Q: How can a small helical binder cover a site that is mostly hydrocarbon and aromatic side chains, yet is bordered by both positive and negative charges? The target is a WHG domain-containing protein from Actinomycetes.

Target sequence: MTDRRERARRFPDDFQGGGSPSFSMLVVLVEEAMREGLLREDDPLEVTLALTSSIQGLVQLYLGGRIGLEEDGFRGLCERTVRRVFDGIRT

Starting minibinder, 66 residues: MKKKKKKKKKKKKKKLLIRILLYLLIVLAEFAFGDPKDARPFIIEALADVFKKIIDEEADKEEEKK

Predicted complex (target, then binder):
Amino acid sequence: MTDRRERARRFPDDFQGGGSPSFSMLVVLVEEAMREGLLREDDPLEVTLALTSSIQGLVQLYLGGRIGLEEDGFRGLCERTVRRVFDGIRT
Amino acid sequence: MKKKKKKKKKKKKKKLLIRILLYLLIVLAEFAFGDPKDARPFIIEALADVFKKIIDEEADKEEEKK
């Protein structure tokens, strides 16, 4: 007997269960990239989390006023972070 | 052996990278801008610019000196 109340969907309470369609698609694409040799074989969920959490963390800190960079400085930080993660997971 | 570029394979990898970075951008937008008043377009534009640089570099790397 299912409860008829609407379930609150919040990051991160359902992300492993496919609660975010966009995140789920990203995991699928990461797994395909591993099969095609673009990315090293690894756990697709953990790799996807590394990609999303590293950048999301920077964005949330910046939006919350925790990073004291002007827009150009933050853009540079984002670029360096993305490159570090990508370089760490690509073949 | 014929190492005549497997252009289909190279093109597939580029398309896959583009899709990954597109969905990464979508996911980041969903997570970062849950409140519409916090939406800051320059962050999305900055991330898209970074992703484009990475895509172009990987495309150049695959073309490389061939």

A: The starting design lays two helices, joined by a loop, across that largely helical surface. All structures and binding changes here are computed, not measured. Each variant is built on the running best and compared with it, and its replacements are kept only if it comes out ahead.

Q: Binder Ala46, in the second helix, rests against target Arg75. What does p.Ala46Thr do?

A: Predicted affinity is essentially unchanged, so alanine stays. Threonine keeps Arg75 and reaches target Cys78, while binder Leu47 loses Cys78. There seems to be room for a small branched side chain, but no reward.

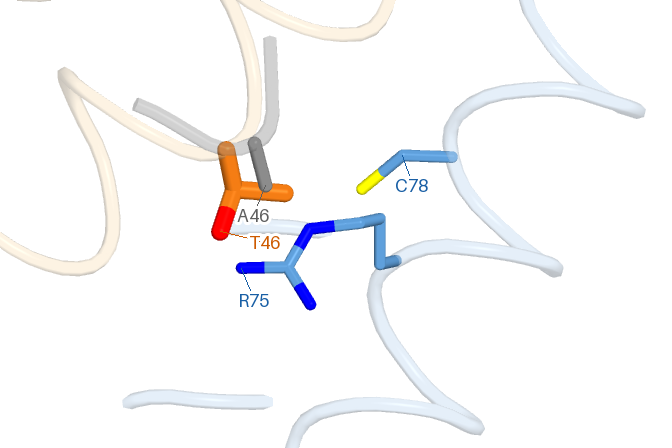
The replacement p.Ala46Thr beside target Arg75 and Cys78, with the old side chain gray, the new one orange and target residues blue. Throughout, dashed lines are the polar contacts of just the one model drawn; the text counts only contacts that most of the models share.

Q: Next door, binder Leu47 contacts target Ile55 and Cys78. How does p.Leu47Phe fare?

A: It is predicted to bind more tightly and becomes the running best. Phenylalanine keeps both partners and adds target Val59 and Val82, while binder Leu24 and Phe51 gain contact with Ile55. The larger ring probably fills a nonpolar hollow that leucine only partly occupies.

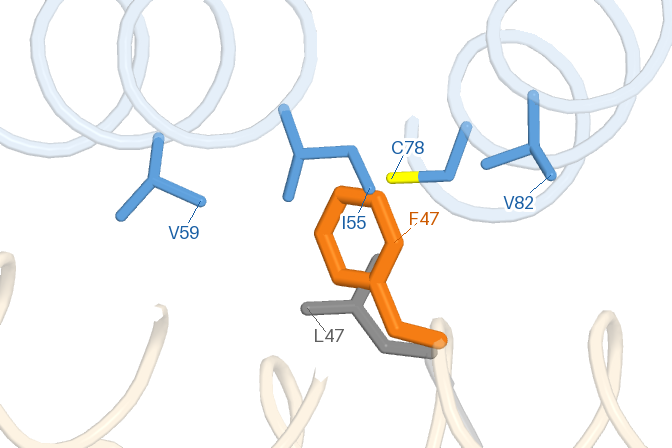
The replacement p.Leu47Phe with target Ile55, Val59, Cys78 and Val82.

Q: What about p.Leu17Met/p.Ile43Leu? Binder Leu17, in the first helix, meets target Leu38 and Phe86; Ile43, in the second, meets Val59, Tyr62 and Leu63.

A: Predicted affinity falls. Met17 loses Leu38, and Leu43 trades Val59 for Phe74. Both remain hydrophobic, which suggests that shape matters, though either could be responsible.

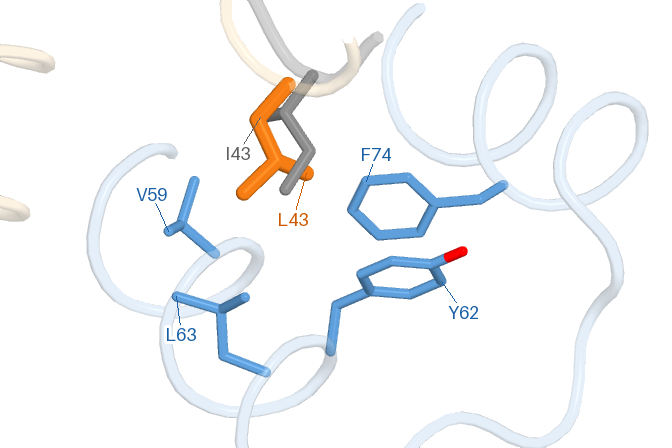
The replacement p.Ile43Leu with target Val59, Tyr62, Leu63 and Phe74.

Q: Binder Lys9 grazes target Glu36, Arg19 lies on Leu29, and Ala46 on Arg75. What happens with p.Lys9Asn/p.Arg19Leu/p.Ala46Gly?

A: The combination is computed to be unfavorable. Asn9 and Leu19 keep much the same contacts, but Gly46 hardly reaches Arg75, and binder Phe51 loses target Ile55. Glycine removes a methyl group and tends to loosen helices, a plausible cost that cannot be separated from the others.

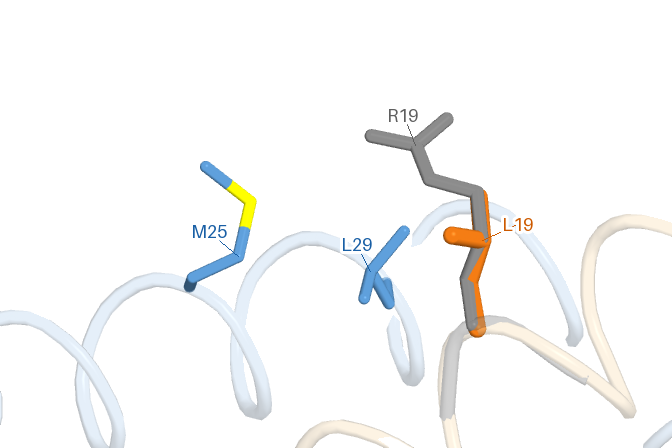
The replacement p.Arg19Leu with target Met25 and Leu29.

Q: Consider p.Leu17Ala/p.Tyr23Trp. Binder Leu17 touches target Leu38 and Phe86, while Tyr23, also in the first helix, covers Ser22, Met25, Leu26 and Leu29.

A: Predicted affinity falls sharply. Tryptophan covers the same residues, whereas alanine loses Phe86 and only brushes Leu38. Lost hydrophobic contact at 17 is a likely cause, although the bulkier ring may contribute, as may binder Glu57 now lying near the like-charged target Glu79.

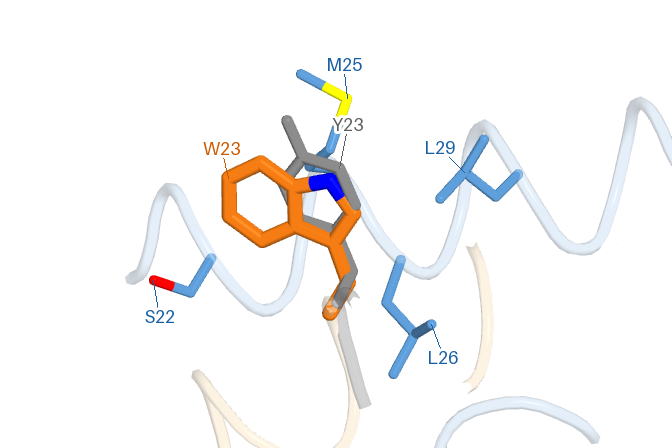
The replacement p.Tyr23Trp with target Ser22, Met25, Leu26 and Leu29.

Q: In the second helix, binder Phe42 sits against target Tyr62, Glu71 and Phe74, and Phe47 against Ile55, Val59, Cys78 and Val82. What of p.Phe42Tyr/p.Phe47Arg?

A: This comes out far behind in the prediction. The binder cannot be placed reliably, so its contacts are unknown. Burying arginine's charge among nonpolar residues is probably costly, but tyrosine's part is unresolved.

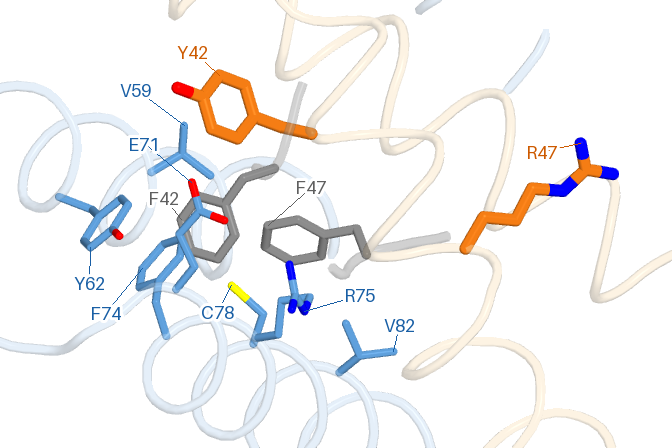
The replacements p.Phe42Tyr/p.Phe47Arg with target Val59, Tyr62, Glu71, Phe74, Arg75, Cys78 and Val82.

Q: One turn along, binder Val50 contacts target Glu79 and Val82. What is the effect of p.Val50Gln?

A: The variant is predicted to bind more weakly. Glutamine keeps Glu79 but loses Val82, and binder Lys53 loses its salt bridge to Glu79. A compact nonpolar group apparently suits this spot, covering Val82 while leaving room for the neighboring charge pair.

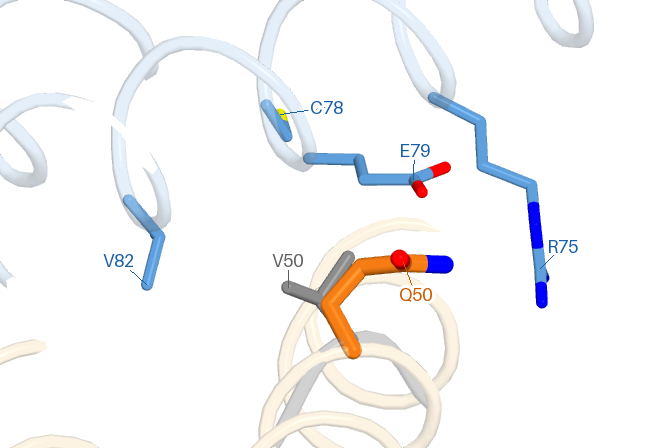
The replacement p.Val50Gln with target Arg75, Cys78, Glu79 and Val82.

Q: Binder Tyr23 spreads over target Ser22, Met25, Leu26 and Leu29. What follows from p.Tyr23Asn alone?

A: Predicted affinity holds about level, and tyrosine stays. Asparagine retains only Met25 and Leu26, while binder Ile26 picks up target Ser22. Despite its broad contact, the ring seems dispensable.

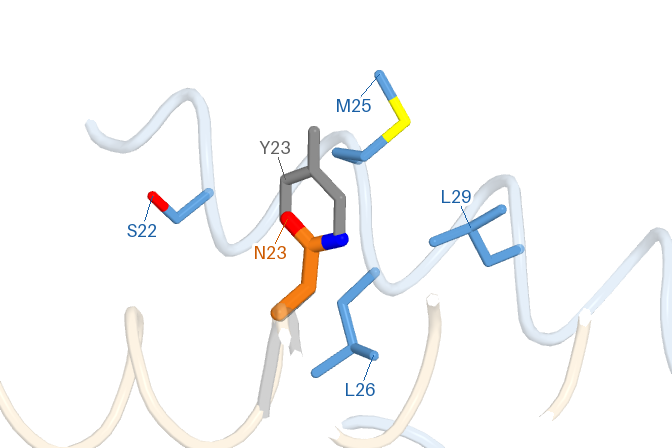
The replacement p.Tyr23Asn with target Ser22, Met25, Leu26 and Leu29.

Q: And p.Val27Ala, where the binder's first-helix valine touches target Ser22?

A: The prediction scarcely moves, so valine remains. Alanine only skims target Ser22 and Leu26. Valine's contact with a small polar residue presumably contributes little.

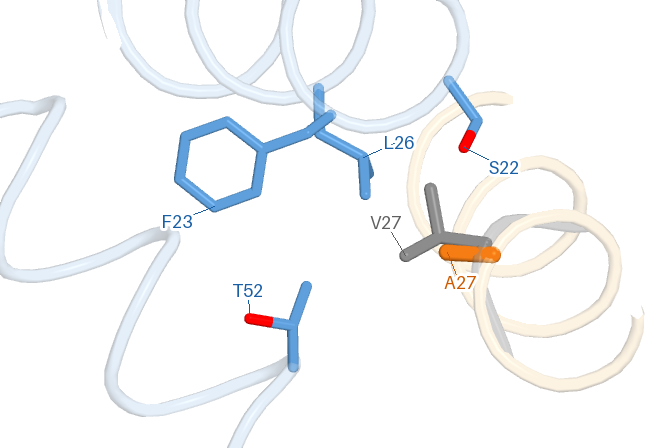
The replacement p.Val27Ala with target Ser22, Phe23, Leu26 and Thr52.

Q: Earlier in that helix, binder Lys12 forms a salt bridge with target Glu36. How does p.Lys12Tyr compare?

A: It comes out about even and is not kept. Tyrosine lies against Glu36 and hydrogen-bonds to target Glu32. These contacts may offset the lost salt bridge, which water would weaken anyway at an exposed edge.

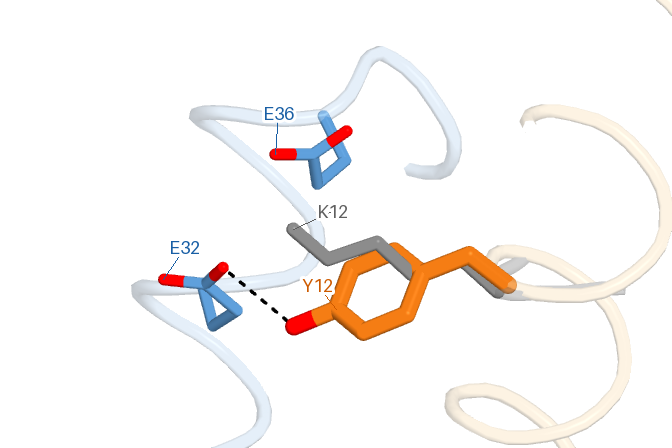
The replacement p.Lys12Tyr with target Glu32 and Glu36.

Q: In the second helix, binder Glu45 pairs with target Arg75, and Phe51 contacts Ile55 and Val82. What does p.Glu45Leu/p.Phe51Leu give?

A: It is predicted to bind far more weakly. Leu45 cannot form the salt bridge, and Leu51 makes no consistent contact with the target. Binder Leu24 also loses Ile55. Losing a charge pair and shrinking a central ring could each hurt, and their shares are unknown.

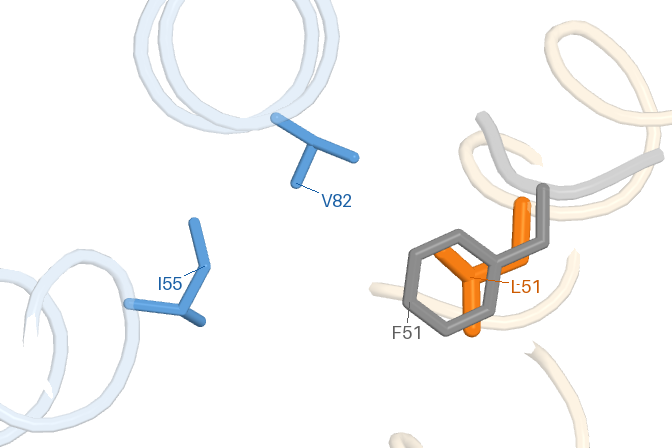
The replacement p.Phe51Leu with target Ile55 and Val82.

Q: Binder Asp35, in the loop, has no regular target partner. Lys61, in the second helix, lies against target Arg90, another positive charge. What about p.Asp35Tyr/p.Lys61Glu?

A: Predicted affinity rises, and both replacements join the running best. Tyr35 hydrogen-bonds to target Gln56 and covers Val59 and Leu63, with binder Pro36 also reaching Leu63. Glu61 forms no lasting contact, so any benefit there probably comes from removing repulsion. Either replacement, or both, could account for the gain.

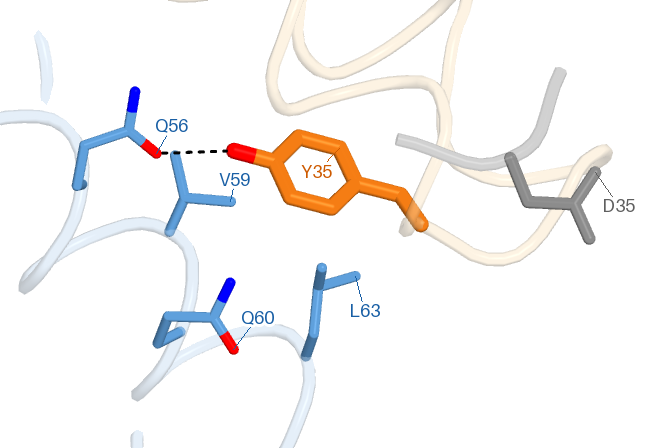
The replacement p.Asp35Tyr with target Gln56, Val59, Gln60 and Leu63, the old binder overlaid on the new pose.

Q: Binder Ala46 now only grazes target Arg75 and Cys78, as Ile54, farther along the helix, does Val82 and Arg83. How does p.Ala46Ile/p.Ile54Val do?

A: It comes out behind in the prediction. Val54 remains marginal. Ile46 gains firm contact with target Phe74, Arg75 and Cys78, but binder Phe42 loses Phe74 and Arg75. Isoleucine may simply take over its neighbor's contacts, though that need not explain the decline.

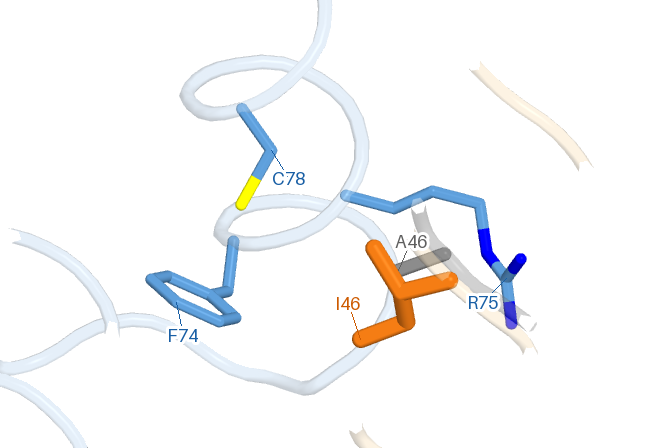
The replacement p.Ala46Ile with target Phe74, Arg75 and Cys78.

Q: What about p.Ile54Val by itself, from the same light contact with target Val82 and Arg83?

A: This is computed to be unfavorable, so the previous decline need not involve Ile46. Valine contacts target Phe86, and binder Ala46 regains Arg75, which does not explain the result. Valine's smaller size or lower helix propensity might matter.

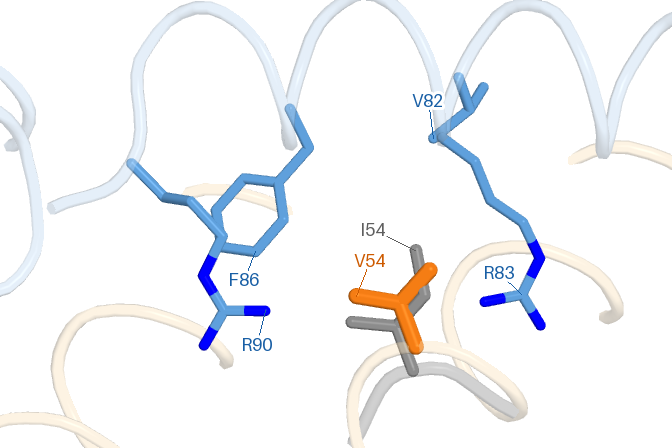
The replacement p.Ile54Val with target Val82, Arg83, Phe86 and Arg90.

Q: Take p.Phe31Gln/p.Phe47Tyr/p.Lys53Tyr. Binder Phe31 touches target Gln56, Phe47 sits among Ile55, Val59, Cys78 and Val82, and Lys53 pairs with Glu79.

A: Predicted affinity falls steeply. Gln31 hydrogen-bonds to Gln56, while binder Tyr35 switches its hydrogen bond to target Gln60. Tyr47 keeps only Ile55, and Tyr53 exchanges the salt bridge for contact with target Arg83. A hydroxyl may fit poorly in the nonpolar hollow at 47, but none of these replacements is isolated.

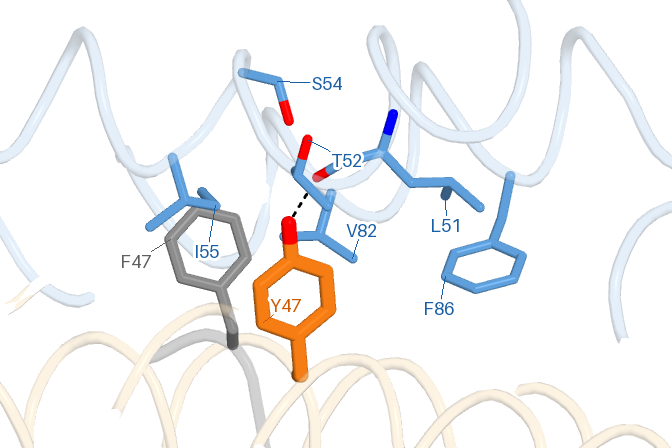
The replacement p.Phe47Tyr with target Leu51, Thr52, Ser54, Ile55, Val82 and Phe86, the old binder overlaid on the new pose.

Q: Binder Leu16, in the first helix, lies along target Glu32 and Glu36, and Val50 meets Cys78, Glu79 and Val82. What comes of p.Leu16Ile/p.Val50His?

A: The pair is computed to be strongly unfavorable. Ile16 adds target Ala33. His50 hydrogen-bonds to the backbone of Glu79 but loses Cys78 and Val82, and the binder's loop sheds contacts too. As with glutamine, a larger polar group at 50 seems a poor match, though Ile16 may share the cost.

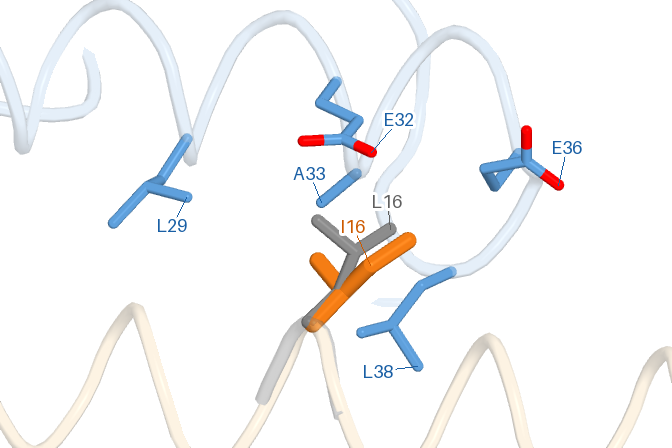
The replacement p.Leu16Ile with target Leu29, Glu32, Ala33, Glu36 and Leu38.

Q: In the first helix, binder Lys12 pairs with target Glu36, Tyr23 covers Ser22, Met25, Leu26 and Leu29, and Ala32 has no persistent partner. What does p.Lys12Arg/p.Tyr23Thr/p.Ala32Leu do?

A: It comes out ahead in the prediction, and all three are kept. Arg12 preserves the salt bridge, Thr23 touches Met25 and Leu26, and Leu32 brushes target Val59 and Leu63. Binder Leu17, Phe31 and Ala39 gain target Leu38, Val59 and Leu63 respectively, while Tyr35 loses Gln56 and Val59. The binder may seat better overall, but no single replacement can be credited.

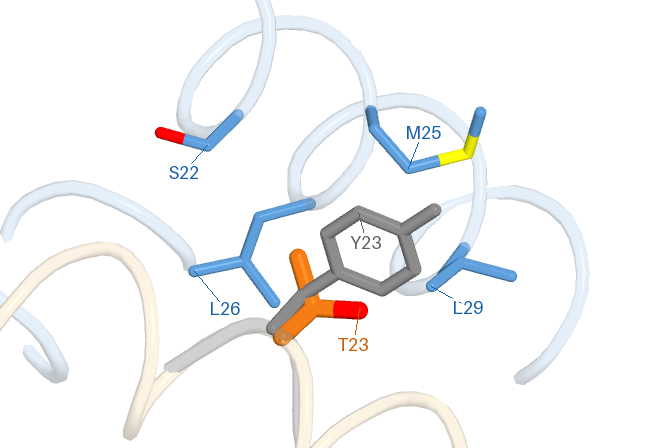
The replacement p.Tyr23Thr with target Ser22, Met25, Leu26 and Leu29.

Q: Which design is best overall?

A: That last variant, which differs from the start by p.Lys12Arg/p.Tyr23Thr/p.Ala32Leu/p.Asp35Tyr/p.Leu47Phe/p.Lys61Glu. It is predicted to bind far more tightly than the starting design, with a confidently modelled interface.

Final sequence: MKKKKKKKKKKRKKKLLIRILLTLLIVLAEFLFGYPKDARPFIIEAFADVFKKIIDEEADEEEEKK

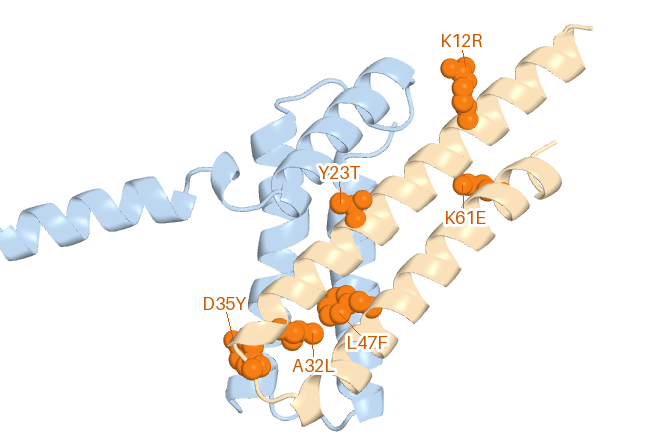
The whole final complex, with the target pale blue, the binder pale orange and side chains that differ from the start as orange spheres.

Q: What does this target want from a binder?

A: The predictions favor a closely fitted hydrophobic center. The clearest evidence is for phenylalanine at binder position 47, against target Ile55, Val59, Cys78 and Val82, with compact valine at 50 and isoleucine rather than valine at 54. Combined replacements lend weaker support to Phe51 beside them, Leu17 against target Leu38 and Phe86, and Ile43 with nearby nonpolar or aromatic residues covering target Val59 and Leu63.

Around the rim, the best design matches charges: binder Arg12 with target Glu36, Glu45 and Asp49 with Arg75, Lys53 with Glu79, Glu57 with Arg83, and Glu58 with Arg90. Binder positions 12, 23 and 27 tolerate some variety, and enlarging Ala46 brings no evident gain.

The predictions argue against larger polar side chains at 50 and, less directly, against charge or a hydroxyl at 47, smaller residues at 17 or 51, and a positive charge facing target Arg90. They give no support to trading central nonpolar contact for an extra hydrogen bond.